Biochemist: A tryptophan sits on a helix of our target, a ribbon-helix-helix domain-containing protein from Alphaproteobacteria, near strands bearing arginines and histidines. The binder is an antibody Fv.

The target sequence is MTTPYHPPVKHSVRIDGHRTSISLEPVFWDLLRHAAARRGLAVNTLVASIDTERIGSETPPGLAGAIRIWLATHELAPRAQKGDGIASAALSKGGSDSP

The starting design is VH: EVQLVESGGGLVQPGGSLRLSCAASGFTFSEFGMNWVRQAPGKGLEWVGEIEDDLNLFTTHYAESVKGRFTISRDDSKNSLYLQMNSLKTEDTAVYYCARDEYPGDTGDNPEDNEQPWGQGTTVTVSS VL: DIVMTQTPLSLSVTPGQPASISCKSSQSLVYRDGDIYLNWVLQKPGQSPQRLIYEVSNRDSGVPDRFSGSGSGTDFTLKISRVEAEDVGVYYCMQLLTLPTFGQGTKLEIK

Backbone model:
């Protein structure tokens, strides 16, 4: 097993009527694509939602950072603290496919 | 190297139709949004429209001057971008360029990429 | 649609002298996060357009440091500190806050 180290890759996407550039490592682009697909959304729609949330936070991070935080919280959520995510999958004996 | 090559331009009468193609190579076409930009003779640049990638469900957007008459499509299996132009007017006479939305690795790795995001253009002349 | 207005539409400059191009937008280009969606594009004679400056003041890779962009809100400026022969062409400002629109272009010539 190897860690997929890679520099960030920049993509331009349209959100809320404007074009913006986002730099994310490929592993995060893959996670973002999968998260959007599971929700029946285009990637730019999910990004627009995250952008709205981050701007409204007390100390807004940049959009790329907000996306990483969101993915860590919603797609990589650990343990049993929230009763979902990886802990729930382990209890169900899931593990057919990713994530 | 990144290449975009437009084709399909020509002479057409007002009210006619024409289909332009843009062949892409040197990058993973399916990962990028694509644009059409035109330049009328002796005039400046005008954005025509865009089509987003598969991640963004191939959503299209158009300038008001062409909305309802032009349709942008793409075929990722052929690395090709298309512009279907219907109900052509004399003011649609221009050189038409295709352009890539963004180049992977432009995070400072490859400065020459700024010089390659556009094709060479194909000329459309609408006249009676 | 956001209208972009450039002045002058034509410049004739002695080599080594500065040049300045103004661009005004019909509405603010500032997005709610503070970013400003204004680019500068150059079309050299016989060539396709190429981006020089993004988000007001950031030079693309390979663009000489004699090019600088500035401005805010609705008023933007591209400056060339010392014009060289390879700088000839048509310069466009361009907004990307909404669907893209270009200024009319400024033709730069060497006298």
């Amino acid at each position: 097993m190897t860690t997929p180290y890679h520099p960030p890759v920049k993509h331009s996407v349209r959100i809320d009527g404007h074009r913006t550039s986002i730099s994310l490592e490929p592993v995060f682009w893959d996670l973002l694509r999968h998260a959007a697909a599971r929700r029946g959304l285009a990637v730019n729609t999910l990004v627009a939602s995250i952008d709205t949330e981050r701007i409204g936070s007390e100390t807004p991070p940049g959009l790329a950072g907000a996306i990483r935080i969101w993915l860590a919280t919603h797609e990589l959520a650990p343990r049993a603290q929230k009763g979902d995510g990886i802990a729930s999958a382990a209890l169900s004996k899931g593990g057919s496919d990713s994530p | 190297e990144v290449q975009l090559v437009e084709s399909g331009g020509g002479l057409v009468q007002p009210g006619g139709s024409l289909r332009l193609s843009c062949a892409a190579s040197g990058f993973t076409f399916s990962e990028f949004g694509m644009n059409w930009v035109r330049q009328a003779p002796g005039k400046g640049l005008e954005w025509v429209g865009e089509i987003e990638d598969d991640l963004n469900l191939f959503t299209t957007h158009y300038a008001e001057s062409v909305k309802g008459r032009f349709t942008i499509s793409r075929d990722d299996s052929k690395n090709s971008l298309y512009l279907q132009m219907n109900s052509l007017k004399t003011e649609d006479t221009a050189v038409y360029y295709c352009a890539r939305d963004e180049y992977p690795g432009d995070t400072g790795d490859n400065p020459e990429d700024n010089e390659q995001p556009w094709g060479q253009g194909t000329t459309v002349t609408v006249s009676s | 649609d956001i209208v972009m207005t450039q002045t002058p539409l034509s410049l004739s400059v002695t080599p080594g002298q500065p040049a300045s191009i103004s661009c005004k937008s019909s509405q603010s280009l500032v997005y709610r996060d503070g970013d400003i969606y204004l680019n500068w594009v150059l079309q050299k004679p016989g060539q396709s357009p190429q981006r020089l400056i993004y988000e007001v003041s950031n030079r693309d890779s390979g663009v000489p440091d004699r090019f600088s962009g500035s401005g805010s809100g609705t008023d933007f400026t591209l400056k060339i500190s010392r014009v060289e022969a390879e700088d000839v062409g048509v310069y466009y400002c361009m907004q990307l806050l909404t669907l893209p629109t270009f200024g009319q272009g400024t033709k730069l010539e060497i006298k």

Structural biologist: Every structure and binding effect we discuss is computed, not measured. Numbering runs sequentially along each chain. Binder residues carry VH or VL, and the rest are the target's.

Biochemist: What does VH N35W + VL L96E do?

Structural biologist: VH N35 hydrogen-bonds to R19, while VL L96 grazes H18 and R19. The pair is predicted to be neutral and is not kept. The tryptophan finds no lasting partner and the glutamate stays peripheral, so that hydrogen bond may be dispensable.

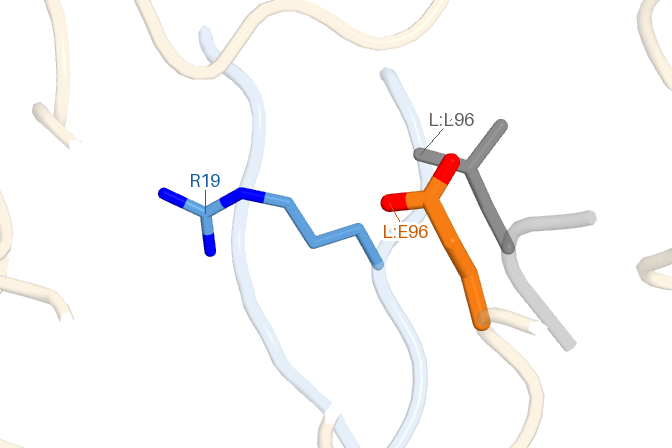
VL L96E near R19, with the old side chain gray, the new one orange and the target blue. Each close-up shows one of several predicted models, with close polar atoms joined by dashes; the discussion ignores those that don't recur across predictions.

Biochemist: And VH N56D + VL R32G?

Structural biologist: VH N56 rests on N44 and bonds to its backbone. VL R32 forms salt bridges with D16 and D51, bonds to T52 and leans on I55. This mutant is a poorer predicted binder. No reliable pose emerges; losing those polar contacts could explain it, but neither change can be blamed alone.

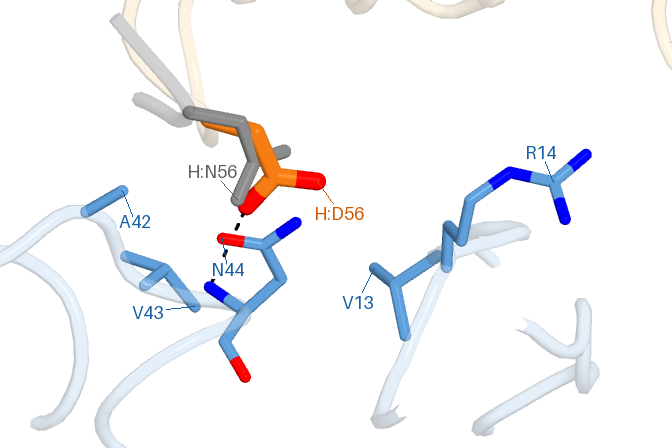
VH N56D with V13, R14, A42, V43 and N44.

Biochemist: What about VL Y31E?

Structural biologist: The tyrosine lies against H18 and hydrogen-bonds to D51. Replacing it is predicted to be beneficial, and this becomes the working design. The pose shifts, with the glutamate touching and bonding to T20. VL Y37 trades its H18 bond for one to the S21 backbone, and VL L96 gains a backbone bond to R19, while VL R32 loses D16 and T52. A better fit along the strand probably outweighs the losses.

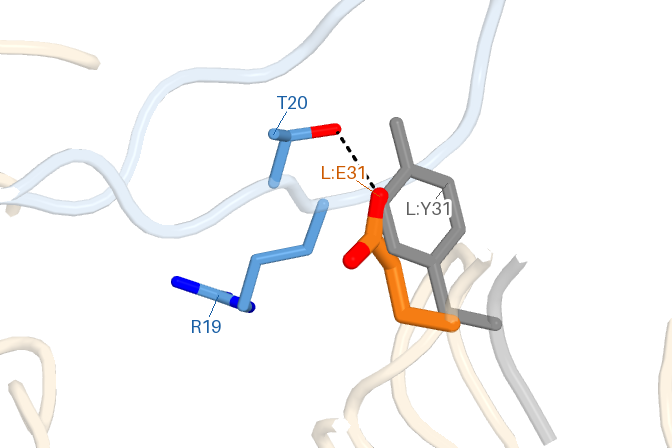
VL Y31E with R19 and T20, the old binder overlaid on the new pose.

Biochemist: How does VH D53L + VL T98F fare?

Structural biologist: VH D53 only brushes H11, whereas VL T98 contacts H18 and makes a backbone bond to R14. Together the changes are predicted to be harmful. The mutant has no convincing placement, so contacts cannot tell us why.

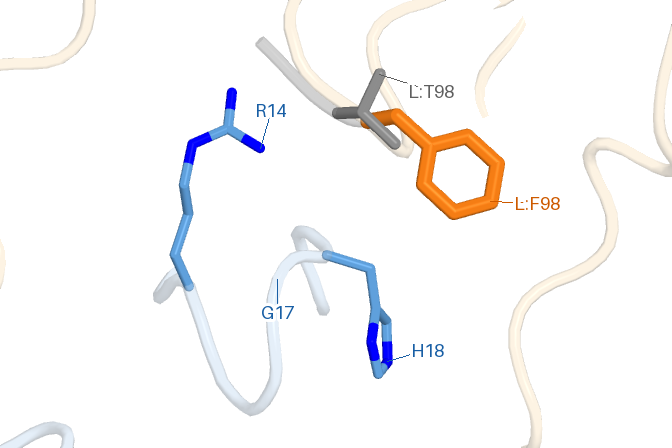
VL T98F with R14, G17 and H18.

Biochemist: What happens with VH L55I?

Structural biologist: The leucine sits against R33 and V43, pairing backbone to backbone with V43. The swap is predicted to be harmless, but is not carried forward. Isoleucine also reaches H11 and W29, yet the backbone pairing and some VL contacts with the strand disappear, perhaps cancelling the gain.

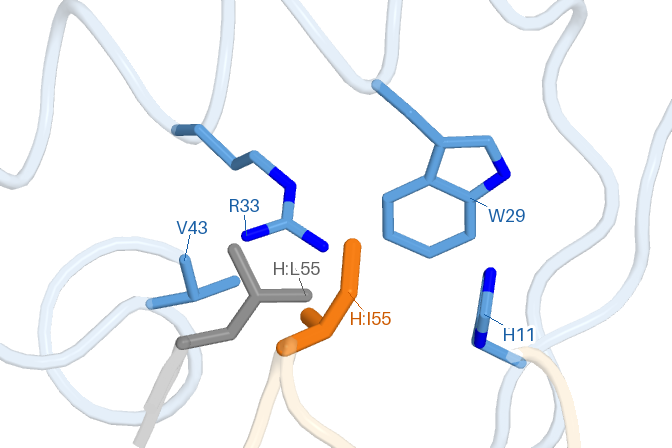
VH L55I with H11, W29, R33 and V43.

Biochemist: And VL R32W + VL D33S?

Structural biologist: VL R32 now pairs with D51 but lies near the positive R54, and VL D33 has no stable partner. Predicted binding is about the same, so the working design stands. Tryptophan settles on I15 and T20, while serine skims T20 and S21. New packing may offset the lost salt bridge.

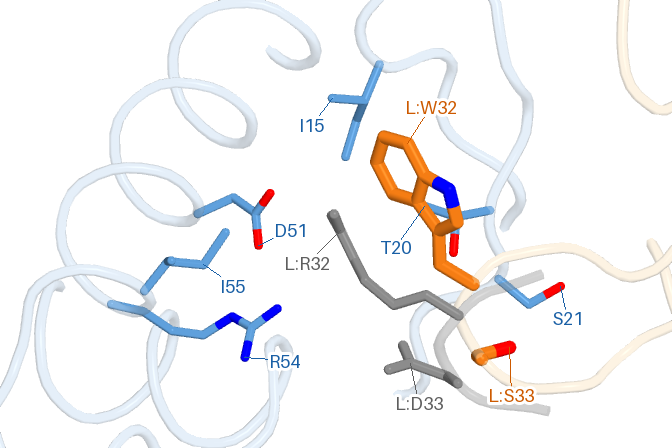
VL R32W + VL D33S with I15, T20, S21, D51, R54 and I55.

Biochemist: What of VH E50D + VH L55I?

Structural biologist: VH E50 forms a salt bridge with R14, and VH L55 touches R33 and V43. This combination is predicted to be neutral and is set aside. Both replacements preserve those contacts, suggesting that the flexible R14 can accommodate a shorter acid.

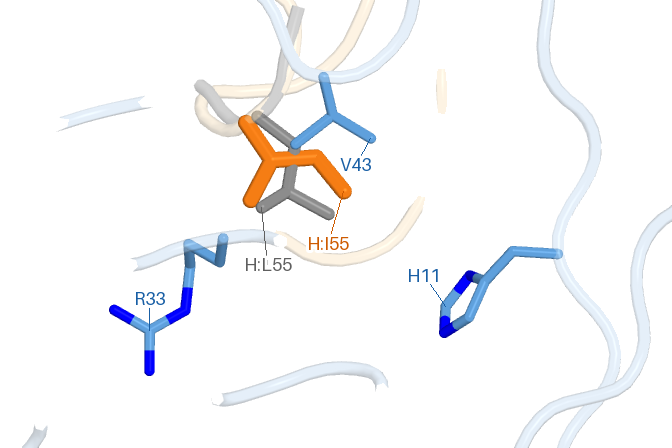
VH L55I with H11, R33 and V43.

Biochemist: Does VH Y103E alter anything?

Structural biologist: The tyrosine covers H11 and S12. The mutant is neither a better nor a poorer predicted binder, so tyrosine stays. Glutamate still meets H11 and bonds to the S12 backbone, so the ring seems unnecessary.

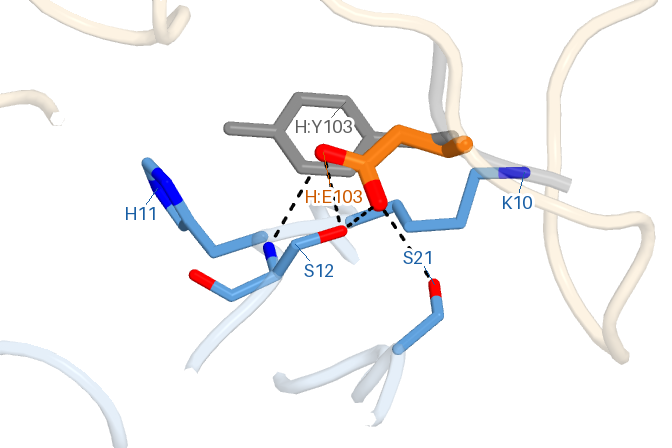
VH Y103E with K10, H11, S12 and S21, the old binder overlaid on the new pose.

Biochemist: And VH D106T?

Structural biologist: The aspartate hardly reaches V9 and K10. Its replacement is predicted to be harmless, though it is not adopted. Threonine makes no persistent contact, and the salt bridge from VH D101 to R19 vanishes, apparently at little cost.

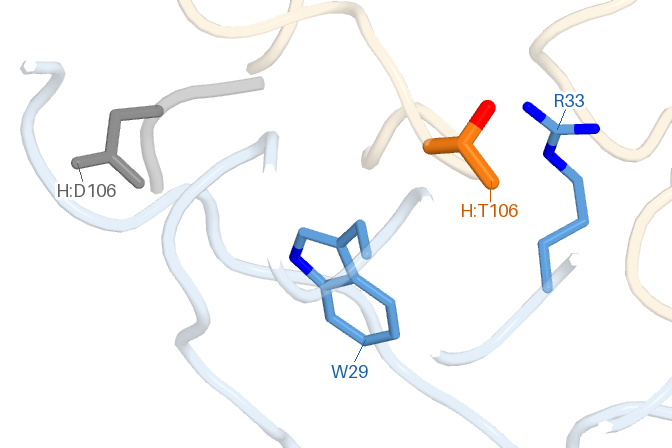
VH D106T with W29 and R33, the old binder overlaid on the new pose.

Biochemist: How about VH N56I?

Structural biologist: That asparagine lies on N44 and bonds to its backbone. The change is predicted to be deleterious. Isoleucine moves onto H11, W29 and V43, while VH L55 lets go of R33 and VH L57 leaves A42. Despite new contacts, the loop probably needs the amide's hydrogen bonding to sit well.

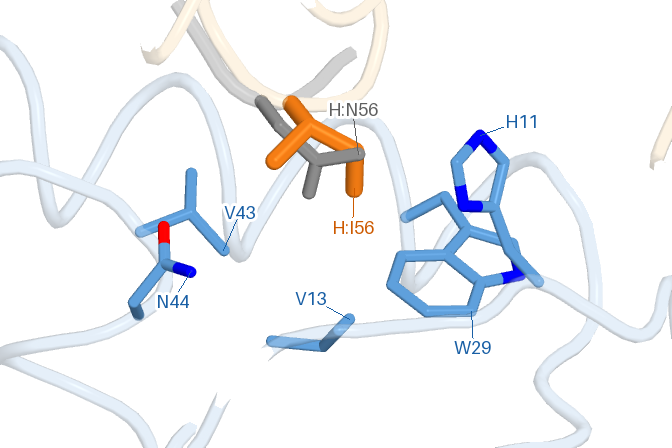
VH N56I with H11, V13, W29, V43 and N44, the old binder overlaid on the new pose.

Biochemist: And next door, VH L57K?

Structural biologist: The leucine rests against L41 and A42. Lysine is predicted to be neutral, and leucine remains. The same contacts form, presumably because lysine's long hydrocarbon stem can stand in for leucine.

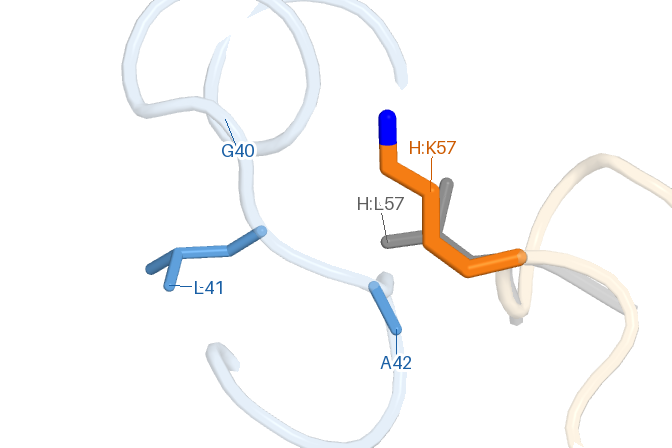
VH L57K with G40, L41 and A42.

Biochemist: What comes of VH G105F + VL Y37F?

Structural biologist: VH G105 just grazes K10. VL Y37 lies on R19 and hydrogen-bonds to both the backbone and side chain of S21. This mutant is a better predicted binder, and both changes enter the working design. VL F37 gives up the hydroxyl's bonds and presses on R19 and T20, while VH F105 only skims V9, K10 and H11. Elsewhere, VH E52 gains a salt bridge with R14 and VH N56 bonds to the V43 backbone. Those indirect gains may contribute, but the two changes cannot be separated.

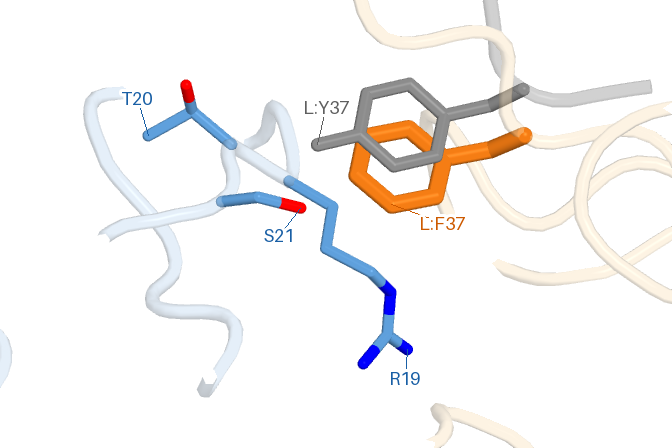
VL Y37F with R19, T20 and S21.

Biochemist: What about VH L55N?

Structural biologist: The leucine has its contacts with R33 and V43, including the backbone pairing. Asparagine is predicted to be helpful and joins the working design. It keeps R33 and the backbone bond but no longer covers V43. In this model VH F105 lies on W29, R33 and V43, so asparagine may leave room for the ring on that largely nonpolar patch.

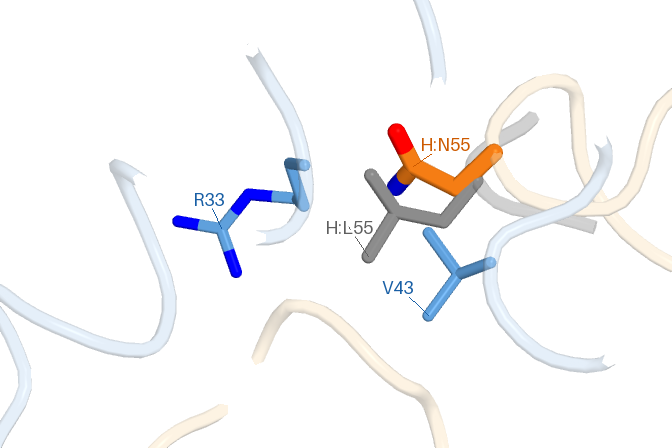
VH L55N with R33 and V43.

Biochemist: And VH P104G?

Structural biologist: The proline's backbone hydrogen-bonds to H11. Glycine is predicted to be neutral and is not taken up. The bond survives, as one might expect of a contact that uses no side chain.

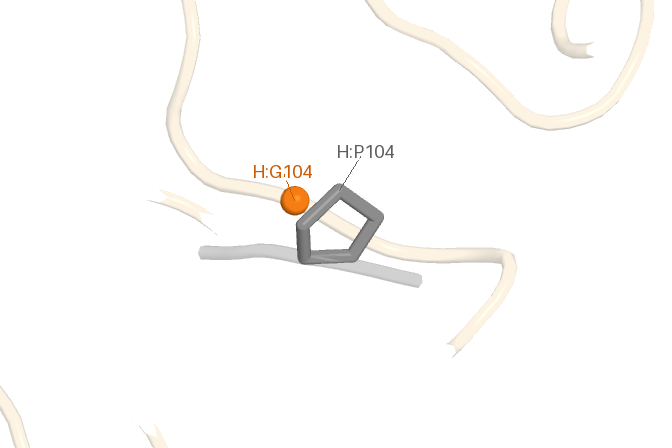
VH P104G, with no target residue close enough to draw.

Biochemist: What does VH N114R do?

Structural biologist: This asparagine has no regular contact with the target. The change is predicted to be harmless, and the working design stays put. Arginine finds no partner either, so the position probably lies outside the interface.

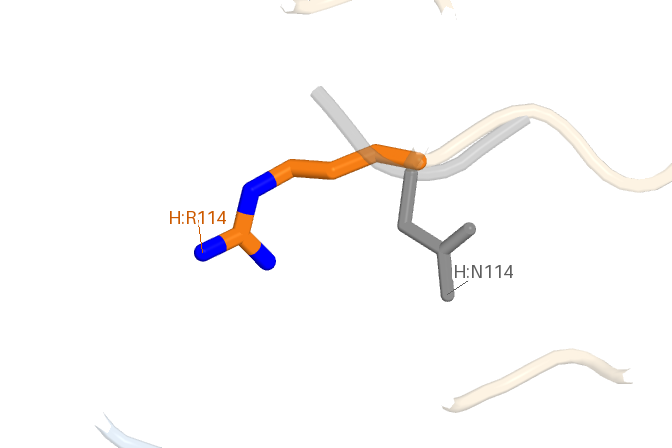
VH N114R, with no target residue near enough to show.

Biochemist: How does VH F105I + VH G108E compare?

Structural biologist: VH F105 covers W29, R33 and V43, and VH G108 brushes V9. The mutant is a comparable predicted binder and is not retained. Isoleucine turns to K10, and glutamate scarcely reaches P7. New contacts elsewhere, including VH D101 with R19 and VH E52 with N44, may compensate for the ring.

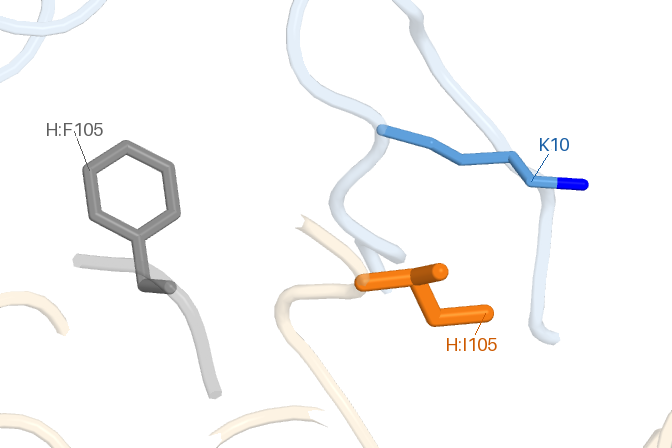
VH F105I with K10, the old binder overlaid on the new pose.

Biochemist: And VL L96Q?

Structural biologist: The leucine bonds to R19 through its backbone. Glutamine is predicted to be neutral, so leucine stays. That bond persists, which likely explains the tolerance, and VH D101 regains its salt bridge with R19 without evident benefit.

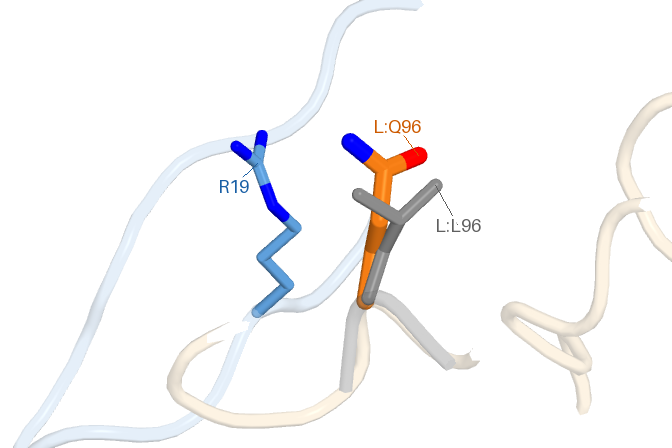
VL L96Q with R19.

Biochemist: What about VH L57W + VL R32I?

Structural biologist: VH L57 touches L41 and A42, and VL R32 pairs with D51 near R54. These changes are predicted to be harmful. Tryptophan keeps both contacts and adds G40, but isoleucine only grazes I15, T20, D51 and R54. Losing the salt bridge without replacement packing is a plausible cause, though the tryptophan could share the blame.

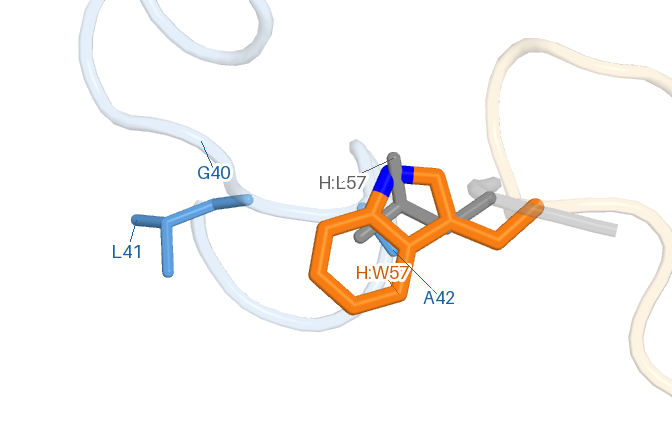
VH L57W with G40, L41 and A42.

Biochemist: Which design comes out best overall?

Structural biologist: The one carrying VH L55N + VH G105F + VL Y31E + VL Y37F. It is a far better predicted binder than the start, with a confidently modelled interface.

Its sequence is VH: EVQLVESGGGLVQPGGSLRLSCAASGFTFSEFGMNWVRQAPGKGLEWVGEIEDDNNLFTTHYAESVKGRFTISRDDSKNSLYLQMNSLKTEDTAVYYCARDEYPFDTGDNPEDNEQPWGQGTTVTVSS VL: DIVMTQTPLSLSVTPGQPASISCKSSQSLVERDGDIFLNWVLQKPGQSPQRLIYEVSNRDSGVPDRFSGSGSGTDFTLKISRVEAEDVGVYYCMQLLTLPTFGQGTKLEIK

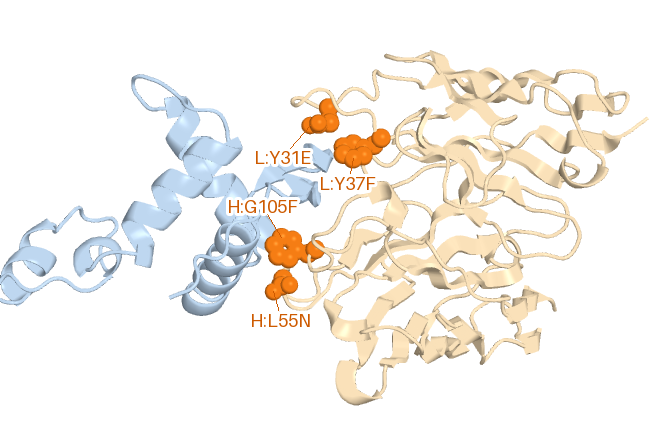
The whole final complex, with the target pale blue, the binder pale orange and side chains that differ from the start as orange spheres.

Biochemist: So what does this target want from a binder?

Structural biologist: Along L41 to N44, the predictions favor backbone recognition: asparagine at VH 55 pairing with V43 through its main chain, asparagine at VH 56 bonding to V43 and N44, and leucine or a similar aliphatic stem at VH 57. Along H18 to S21, they favor glutamate at VL 31 and backbone bonds from VL 96 and VL 97. Phenylalanines at VL 37 and VH 105 are favored as a pair, although the ring against W29 appears replaceable.

Acids meet the target's basic residues, with VH E50 and VH E52 at R14, and VL D35 and VL E55 at K10. The predictions argue against trading the amide at VH 56 for a hydrophobic side chain. More tentatively, since the evidence comes from paired changes, they disfavor VH D53L + VL T98F, and leaving VL 32 with neither a salt bridge to D51 nor substantial packing.